# Reshaping a nanobody against an alkylphosphonate utilization protein

The target, an alkylphosphonate utilization protein from Flavobacteriaceae (possibly a single domain): EDDENKVIHRDVNGVILSTGDSVVLIKDLKVKGSSMVAKQGTSVRNIRLDHENAEYIEGRVDGQTIVIITQYVKKI

The starting binder, a 124-residue nanobody: QVKLEESGGGLVQAGGSLRLSCAASERTSSIYAMAWFRQAPGAEREFVAVIRWSGGSTYYADSVKGRFTISRDNAKVTVYLQMNNLKREDTAVYFCAVITGVGLTNLRGGGDYWGQGTQVTVSS

Folding the sequences together gives this model.
């Protein structure tokens, strides 16, 4: 049996996320370390997965690398 | 509530090396990443390096790649910055930061807790 600690990232609807996917924010969210408030519907491109934490992904928004909780995104 | 203590700064000749340390207090509830930033006189604070606490993956500013190495000791809740081949342009106050992962955070601009800074001066 596979005993690895592989994590699977899922969007708010349970859809599996992969590195390189694009997602959209499902609500308005403030971004720490930036003056940006990311609006609902904002595209987050070229996501990367936190291979040890299923709740977190990283993605690019307006030239910034943002750490995001997957429950806030929907795969497009 | 989280207290960050930097150490290891000082005066060093160009081409030299220094190792910075930053220890976080026991009251840190969780850590997503720890980072180093620096601020030269008259300049904005700039990103230097970040290390993700789980897994230890790193990212560096282009200006320090190949010369600086960030590392961590999870048991001591401590991050290090090994600075080699130092240049006059590296002169700055170096700040340690903690990223907790609560909310959305700019990985290269964010910090929930900050140290007081340690001075690094590189002379010719």

The site spans target strands carrying Tyr56, Glu58 and Gln64 through Ile69, plus loops that include Leu29 through Ser34 and Asp50 through Asn53. The binder's CDR3 loop forms backbone hydrogen bonds with target Lys32, Thr65 and Val67, while CDR1 and CDR2 reach target Glu58.

Numbering is sequential along each chain, without an antibody scheme, and every mutation is in the binder. All structures and binding outcomes here are computed, not measured.

## Ser54 to Tyr

Q: With Ser54 to Tyr in CDR2, is the predicted complex more or less stable?

A: Less stable. Serine rests against target Glu52, whereas the tyrosine design has no reliable pose. The ring may be too bulky here. The starting design remains the running best.

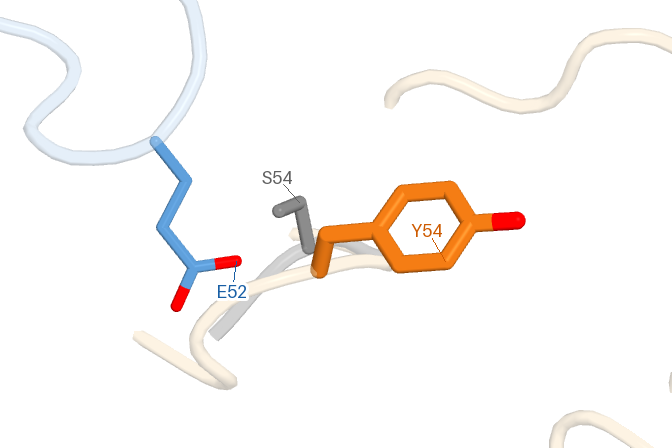
Ser54 to Tyr, overlaid on the earlier pose near target Glu52, with the old side chain gray, the new one orange and target residues blue. Each close-up shows one of several predicted models, with close polar atoms joined by dashes; some don't hold up in repeat predictions, and the text doesn't count them.

## Tyr32 to Leu, Gly103 to Ser and Leu104 to Ala

Q: Does predicted binding rise after these mutations in CDR1 and CDR3?

A: Yes, it rises, and this design becomes the running best. Leu32 keeps tyrosine's packing on target Tyr56 and Val67 but loses its hydrogen bond to Glu58. Where glycine only grazed target Val67, Ser103 bonds backbone to backbone with target Ile69 and lies against Tyr72.

Ala104 retains target Leu29, Val31 and the Lys32 backbone bond, giving up Ile66, Ile68 and Tyr72. Binder Arg52 also gains a salt bridge to target Asp50. The mutations arrive together, so none can claim the credit.

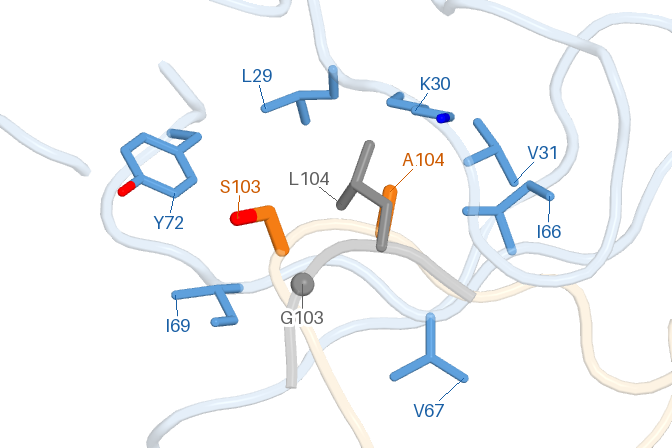
Gly103 to Ser and Leu104 to Ala, with target Leu29, Val31, Ile69 and Tyr72.

## Gly55 to Lys

Q: Is the Gly55 to Lys design expected to bind weaker or stronger than the running best?

A: Weaker, most likely. This CDR2 position trades a backbone hydrogen bond to target Glu52 for a salt bridge to Glu58. Binder Ser57 also loses target Arg48, and binder Asn106 loses target Gly33. The new charge pair apparently cannot cover those losses.

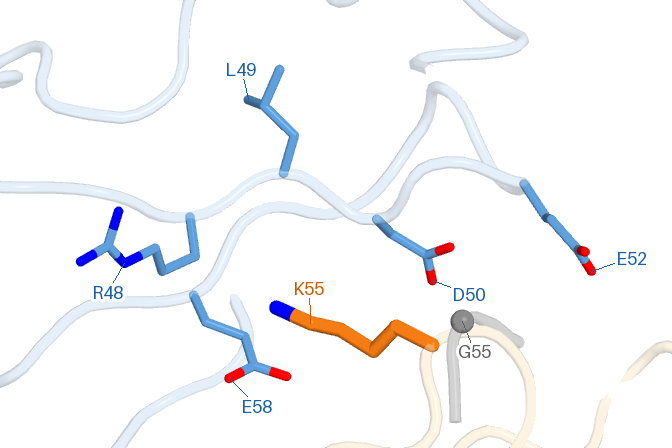
Gly55 to Lys, with target Arg48, Glu52 and Glu58.

## Thr105 to Glu

Q: How does Thr105 to Glu change the binder's modelled engagement with the target?

A: It weakens engagement sharply, leaving no dependable pose. In CDR3, threonine sits against target Lys32 and pairs its backbone with Val67. Glutamate could attract the lysine, but threonine's branched shape favors extended strands, which may matter more.

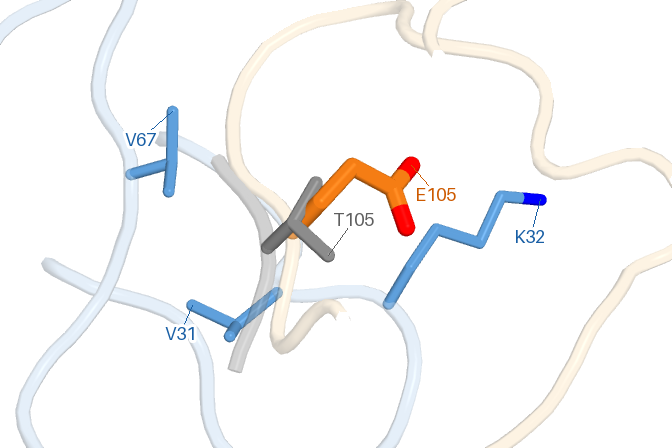
Thr105 to Glu, with target Val31, Lys32 and Val67.

## Arg52 to Asn, Gly55 to Met and Ala104 to Ser

Q: If these mutations go in together, is the predicted complex more or less stable?

A: Far less stable, with no trustworthy pose. Asparagine cannot reproduce Arg52's salt bridges to target Asp50 and Glu58. Methionine adds bulk where Gly55 bonds to target Glu52, and serine puts a hydroxyl beside greasy target Leu29 and Val31. Any of these could contribute.

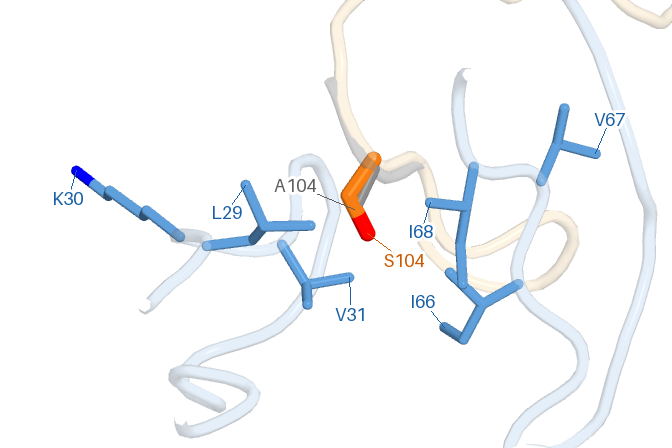
Ala104 to Ser, with target Leu29, Val31 and Ile66.

## Gly101 to Tyr

Q: Does computed binding rise after Gly101 to Tyr in CDR3?

A: Yes, it rises, giving a new running best. Glycine hardly reaches target Lys32 and Tyr56. Tyrosine hydrogen-bonds to target Asp50 and packs against Asp50, Asn53 and Tyr56, plausibly filling unused space. Binder Ser54 gains contact with target Glu52, although binder Leu32 lets go of target Tyr56.

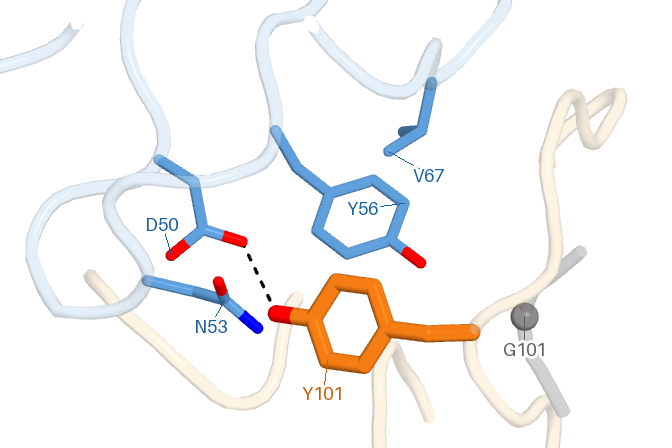
Gly101 to Tyr, with target Asp50, Asn53 and Tyr56.

## Tyr101 to Ser

Q: Should the Tyr101 to Ser design bind weaker or stronger than the running best?

A: Weaker, by prediction. Serine touches and hydrogen-bonds to target Tyr56, but loses Asp50 and Asn53. A hydroxyl alone seems insufficient without the ring to extend its reach, so tyrosine stays.

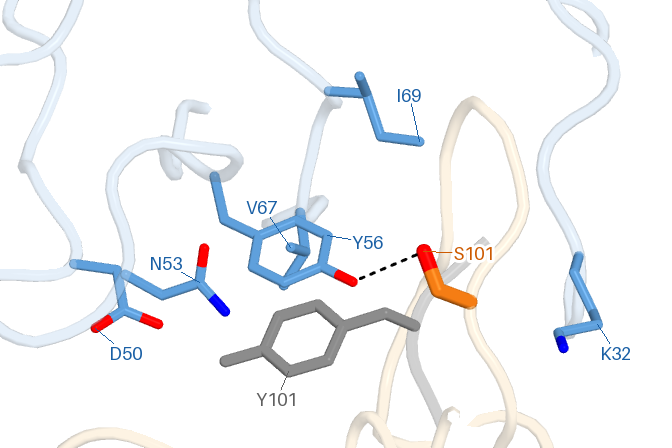
Tyr101 to Ser, with target Asp50, Asn53 and Tyr56.

## Tyr59 to Arg

Q: What does Tyr59 to Arg in CDR2 do to predicted engagement?

A: It weakens engagement greatly, and no convincing pose emerges. Tyrosine hydrogen-bonds to target Arg48 and Glu58 while resting on Glu58 and Thr65. Its hydroxyl can both donate and accept hydrogen bonds, whereas arginine might suit the glutamate but repel target Arg48.

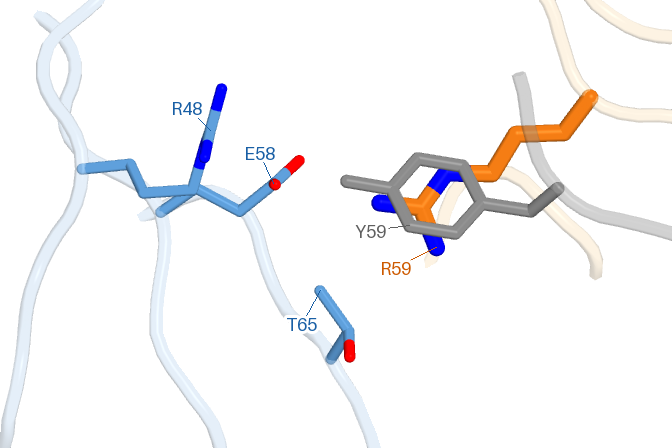
Tyr59 to Arg, with target Arg48, Glu58 and Thr65.

## Leu32 to Tyr

Q: If Leu32 to Tyr restores the original CDR1 residue, is the modelled complex more or less stable?

A: Much less stable. Leucine contacts target Val67, while the tyrosine design finds no secure pose. The starting design accommodated tyrosine, so context probably matters: binder Tyr101 now occupies nearby space and may crowd another ring.

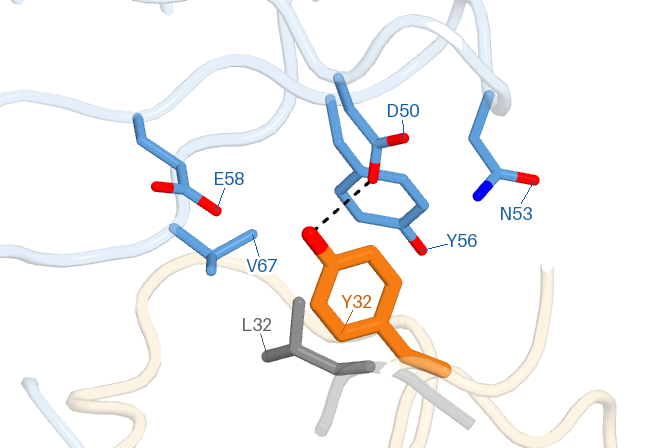
Leu32 to Tyr, with target Tyr56, Glu58 and Val67.

## Asp112 to Arg

Q: Does predicted binding rise after Asp112 to Arg in CDR3?

A: No, it falls steeply, and the pose becomes uncertain. Aspartate forms a salt bridge with target Lys32. Arginine removes that attraction and probably adds repulsion.

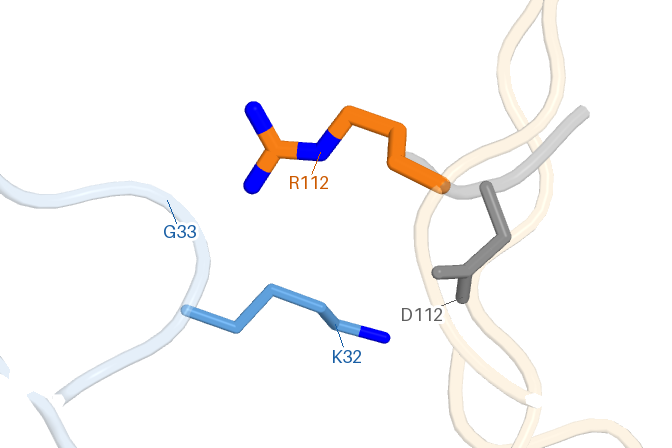
Asp112 to Arg, overlaid on the earlier pose beside target Lys32 and Gly33.

## Asp112 to Gly

Q: Is the Asp112 to Gly design expected to bind weaker or stronger than the running best?

A: Far weaker, most likely, again without a reliable pose. Glycine brings no positive charge, so repulsion cannot explain both results here. The shared loss of the salt bridge to target Lys32 could.

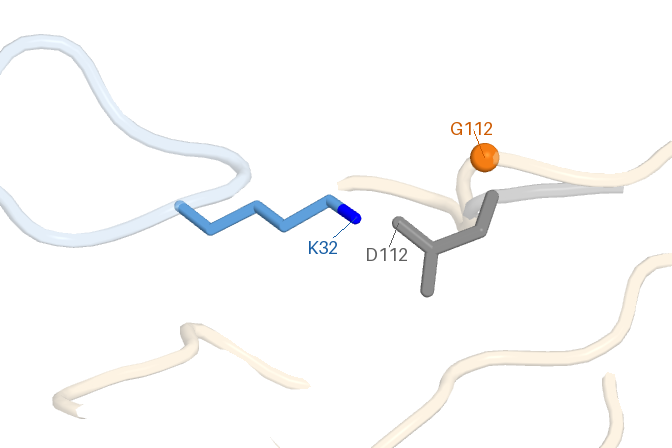
Asp112 to Gly, beside target Lys32.

## Arg52 to Ile

Q: How does Arg52 to Ile in CDR2 change computed engagement?

A: It weakens engagement. The salt bridges to target Asp50 and Glu58 disappear, and the binder adopts a different pose, with isoleucine against target Ile69, Gln71 and Tyr72. Arginine's charge may help set the binder's orientation.

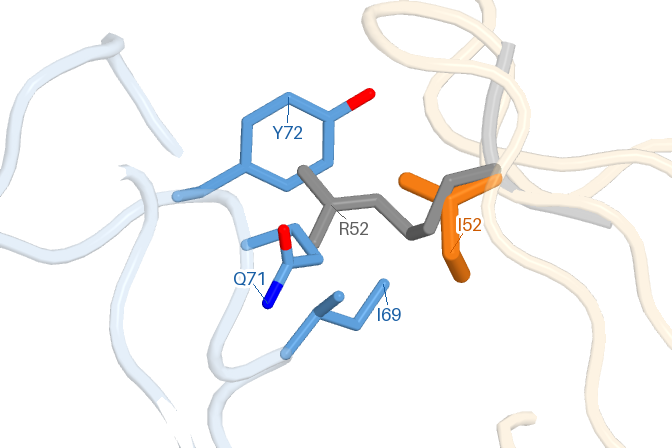
Arg52 to Ile, with the old binder overlaid on the new pose near target Ile69, Gln71 and Tyr72.

## Leu107 to Ser

Q: With Leu107 to Ser in CDR3, is the predicted complex more or less stable?

A: Far less stable, with no credible pose. Leucine covers target Val67 and pairs its backbone with Thr65. Serine could make the same backbone bond, so the missing hydrophobic cover is a likely cause.

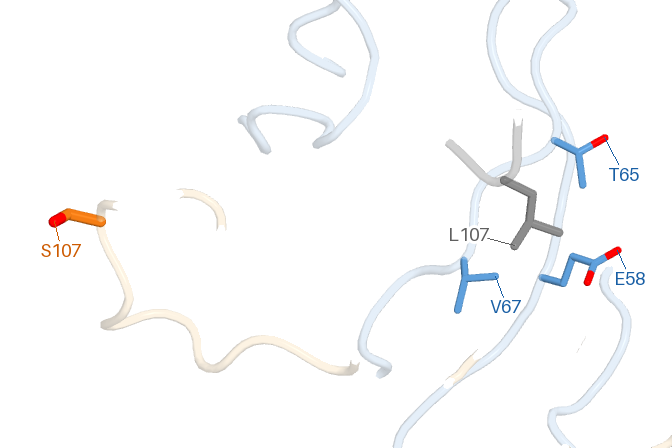
Leu107 to Ser, overlaid on the earlier pose near target Glu58, Thr65 and Val67.

## Val102 to Ala

Q: Does modelled binding rise after Val102 to Ala in CDR3?

A: Yes, it rises, and this design is the new running best. Alanine still touches target Lys32, though valine's backbone bond to target Tyr56 goes. Binder Thr100 gains a hydrogen bond to target Lys32, and binder Tyr101 now reaches target Val67. The smaller side chain may let its neighbors settle closer.

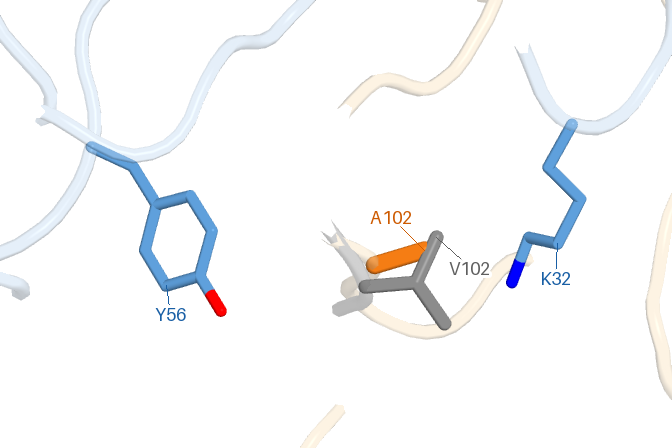
Val102 to Ala, with target Lys32 and Tyr56.

## Arg52 to Phe

Q: Should the Arg52 to Phe design bind weaker or stronger than the running best?

A: Much weaker, by prediction. The ring lies against target Tyr56, Glu58 and Val67 but cannot form arginine's salt bridges, and binder Ser54 loses contacts with target Asp50 and Glu52. As with isoleucine, hydrophobic packing seems a poor substitute for charge pairing.

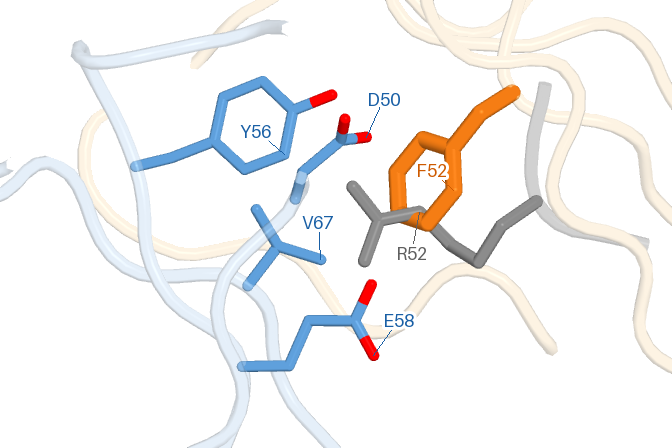
Arg52 to Phe, with target Asp50, Tyr56, Glu58 and Val67.

## Tyr101 to Val

Q: How does Tyr101 to Val change predicted engagement?

A: It weakens engagement greatly. Valine only brushes target Lys32 and Tyr56, giving up tyrosine's bond to Asp50 and its packing on Tyr56 and Val67. Like glycine and serine, it appears too short for this space.

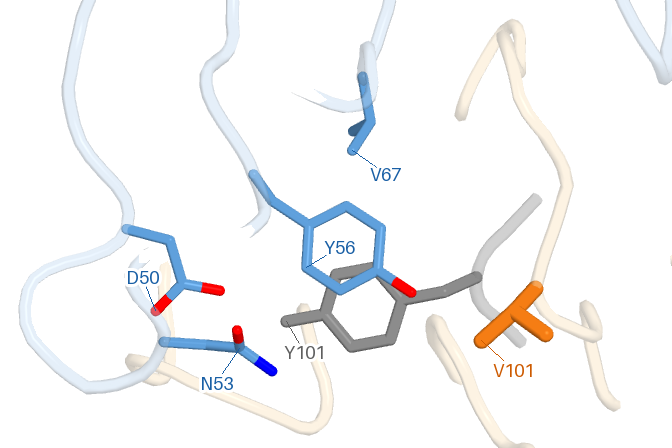
Tyr101 to Val, with target Asp50, Tyr56 and Val67.

## Ala102 to Pro

Q: With Ala102 to Pro, is the computed complex more or less stable?

A: Much less stable. Alanine nestles against target Lys32, while the proline design has no dependable pose. Proline restricts the backbone and lacks an amide hydrogen, either of which could upset CDR3.

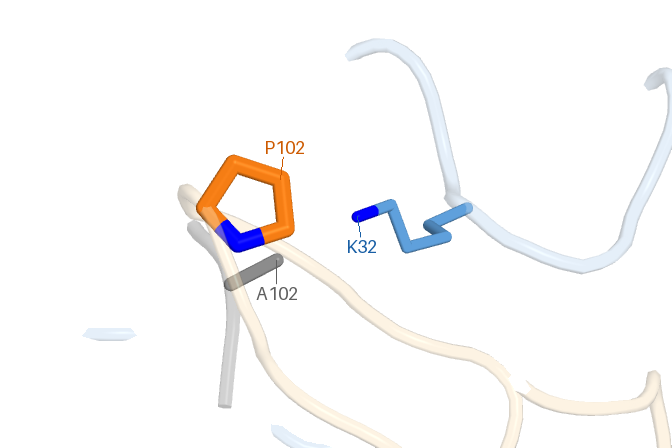
Ala102 to Pro, beside target Lys32.

## Asp112 to Arg, alongside Ala102

Q: Does predicted binding rise after Asp112 to Arg, now that the running best carries Ala102?

A: No, it falls sharply, and the pose is again unresolved. Binder Thr100's added hydrogen bond to target Lys32 apparently cannot make the aspartate's salt bridge dispensable.

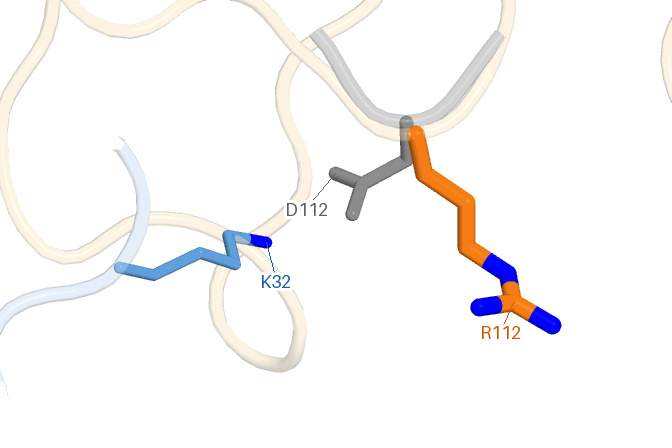
Asp112 to Arg, overlaid on the earlier pose beside target Lys32.

## What this target wants from a binder

The best design overall: QVKLEESGGGLVQAGGSLRLSCAASERTSSILAMAWFRQAPGAEREFVAVIRWSGGSTYYADSVKGRFTISRDNAKVTVYLQMNNLKREDTAVYFCAVITYASATNLRGGGDYWGQGTQVTVSS

It carries Tyr32 to Leu, Gly101 to Tyr, Val102 to Ala, Gly103 to Ser and Leu104 to Ala. Its modelled interface is confident, and its predicted binding is far better than the starting design's.

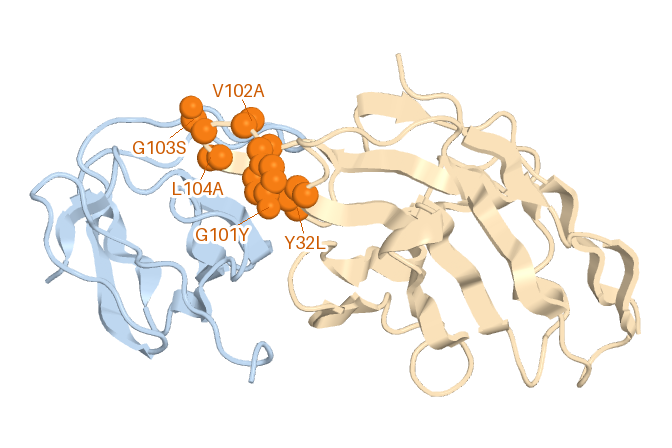
The final complex, with the target pale blue, the binder pale orange and side chains that differ from the start as orange spheres.

The predictions favor a binder whose residues 103 through 107 pair their backbone with target Ile69, Val67, Thr65 and Lys32. Within that stretch they prefer threonine at 105 and hydrophobic leucine at 107. Ser103 and Ala104 fit, though their separate contributions are unknown.

Around this core, they favor binder Arg52 against target Asp50 and Glu58, and binder Asp112 against target Lys32. Tyrosine suits binder positions 59 and 101, where it both packs and hydrogen-bonds. Small residues do best at 54, 55 and 102, and leucine suits 32 in the improved design.

They disfavor removing those charged anchors, shortening Tyr101, restoring Tyr32 alongside it, or placing proline at 102. They also count against new charges at binder positions 55, 59 and 105, even with an opposite charge nearby on the target.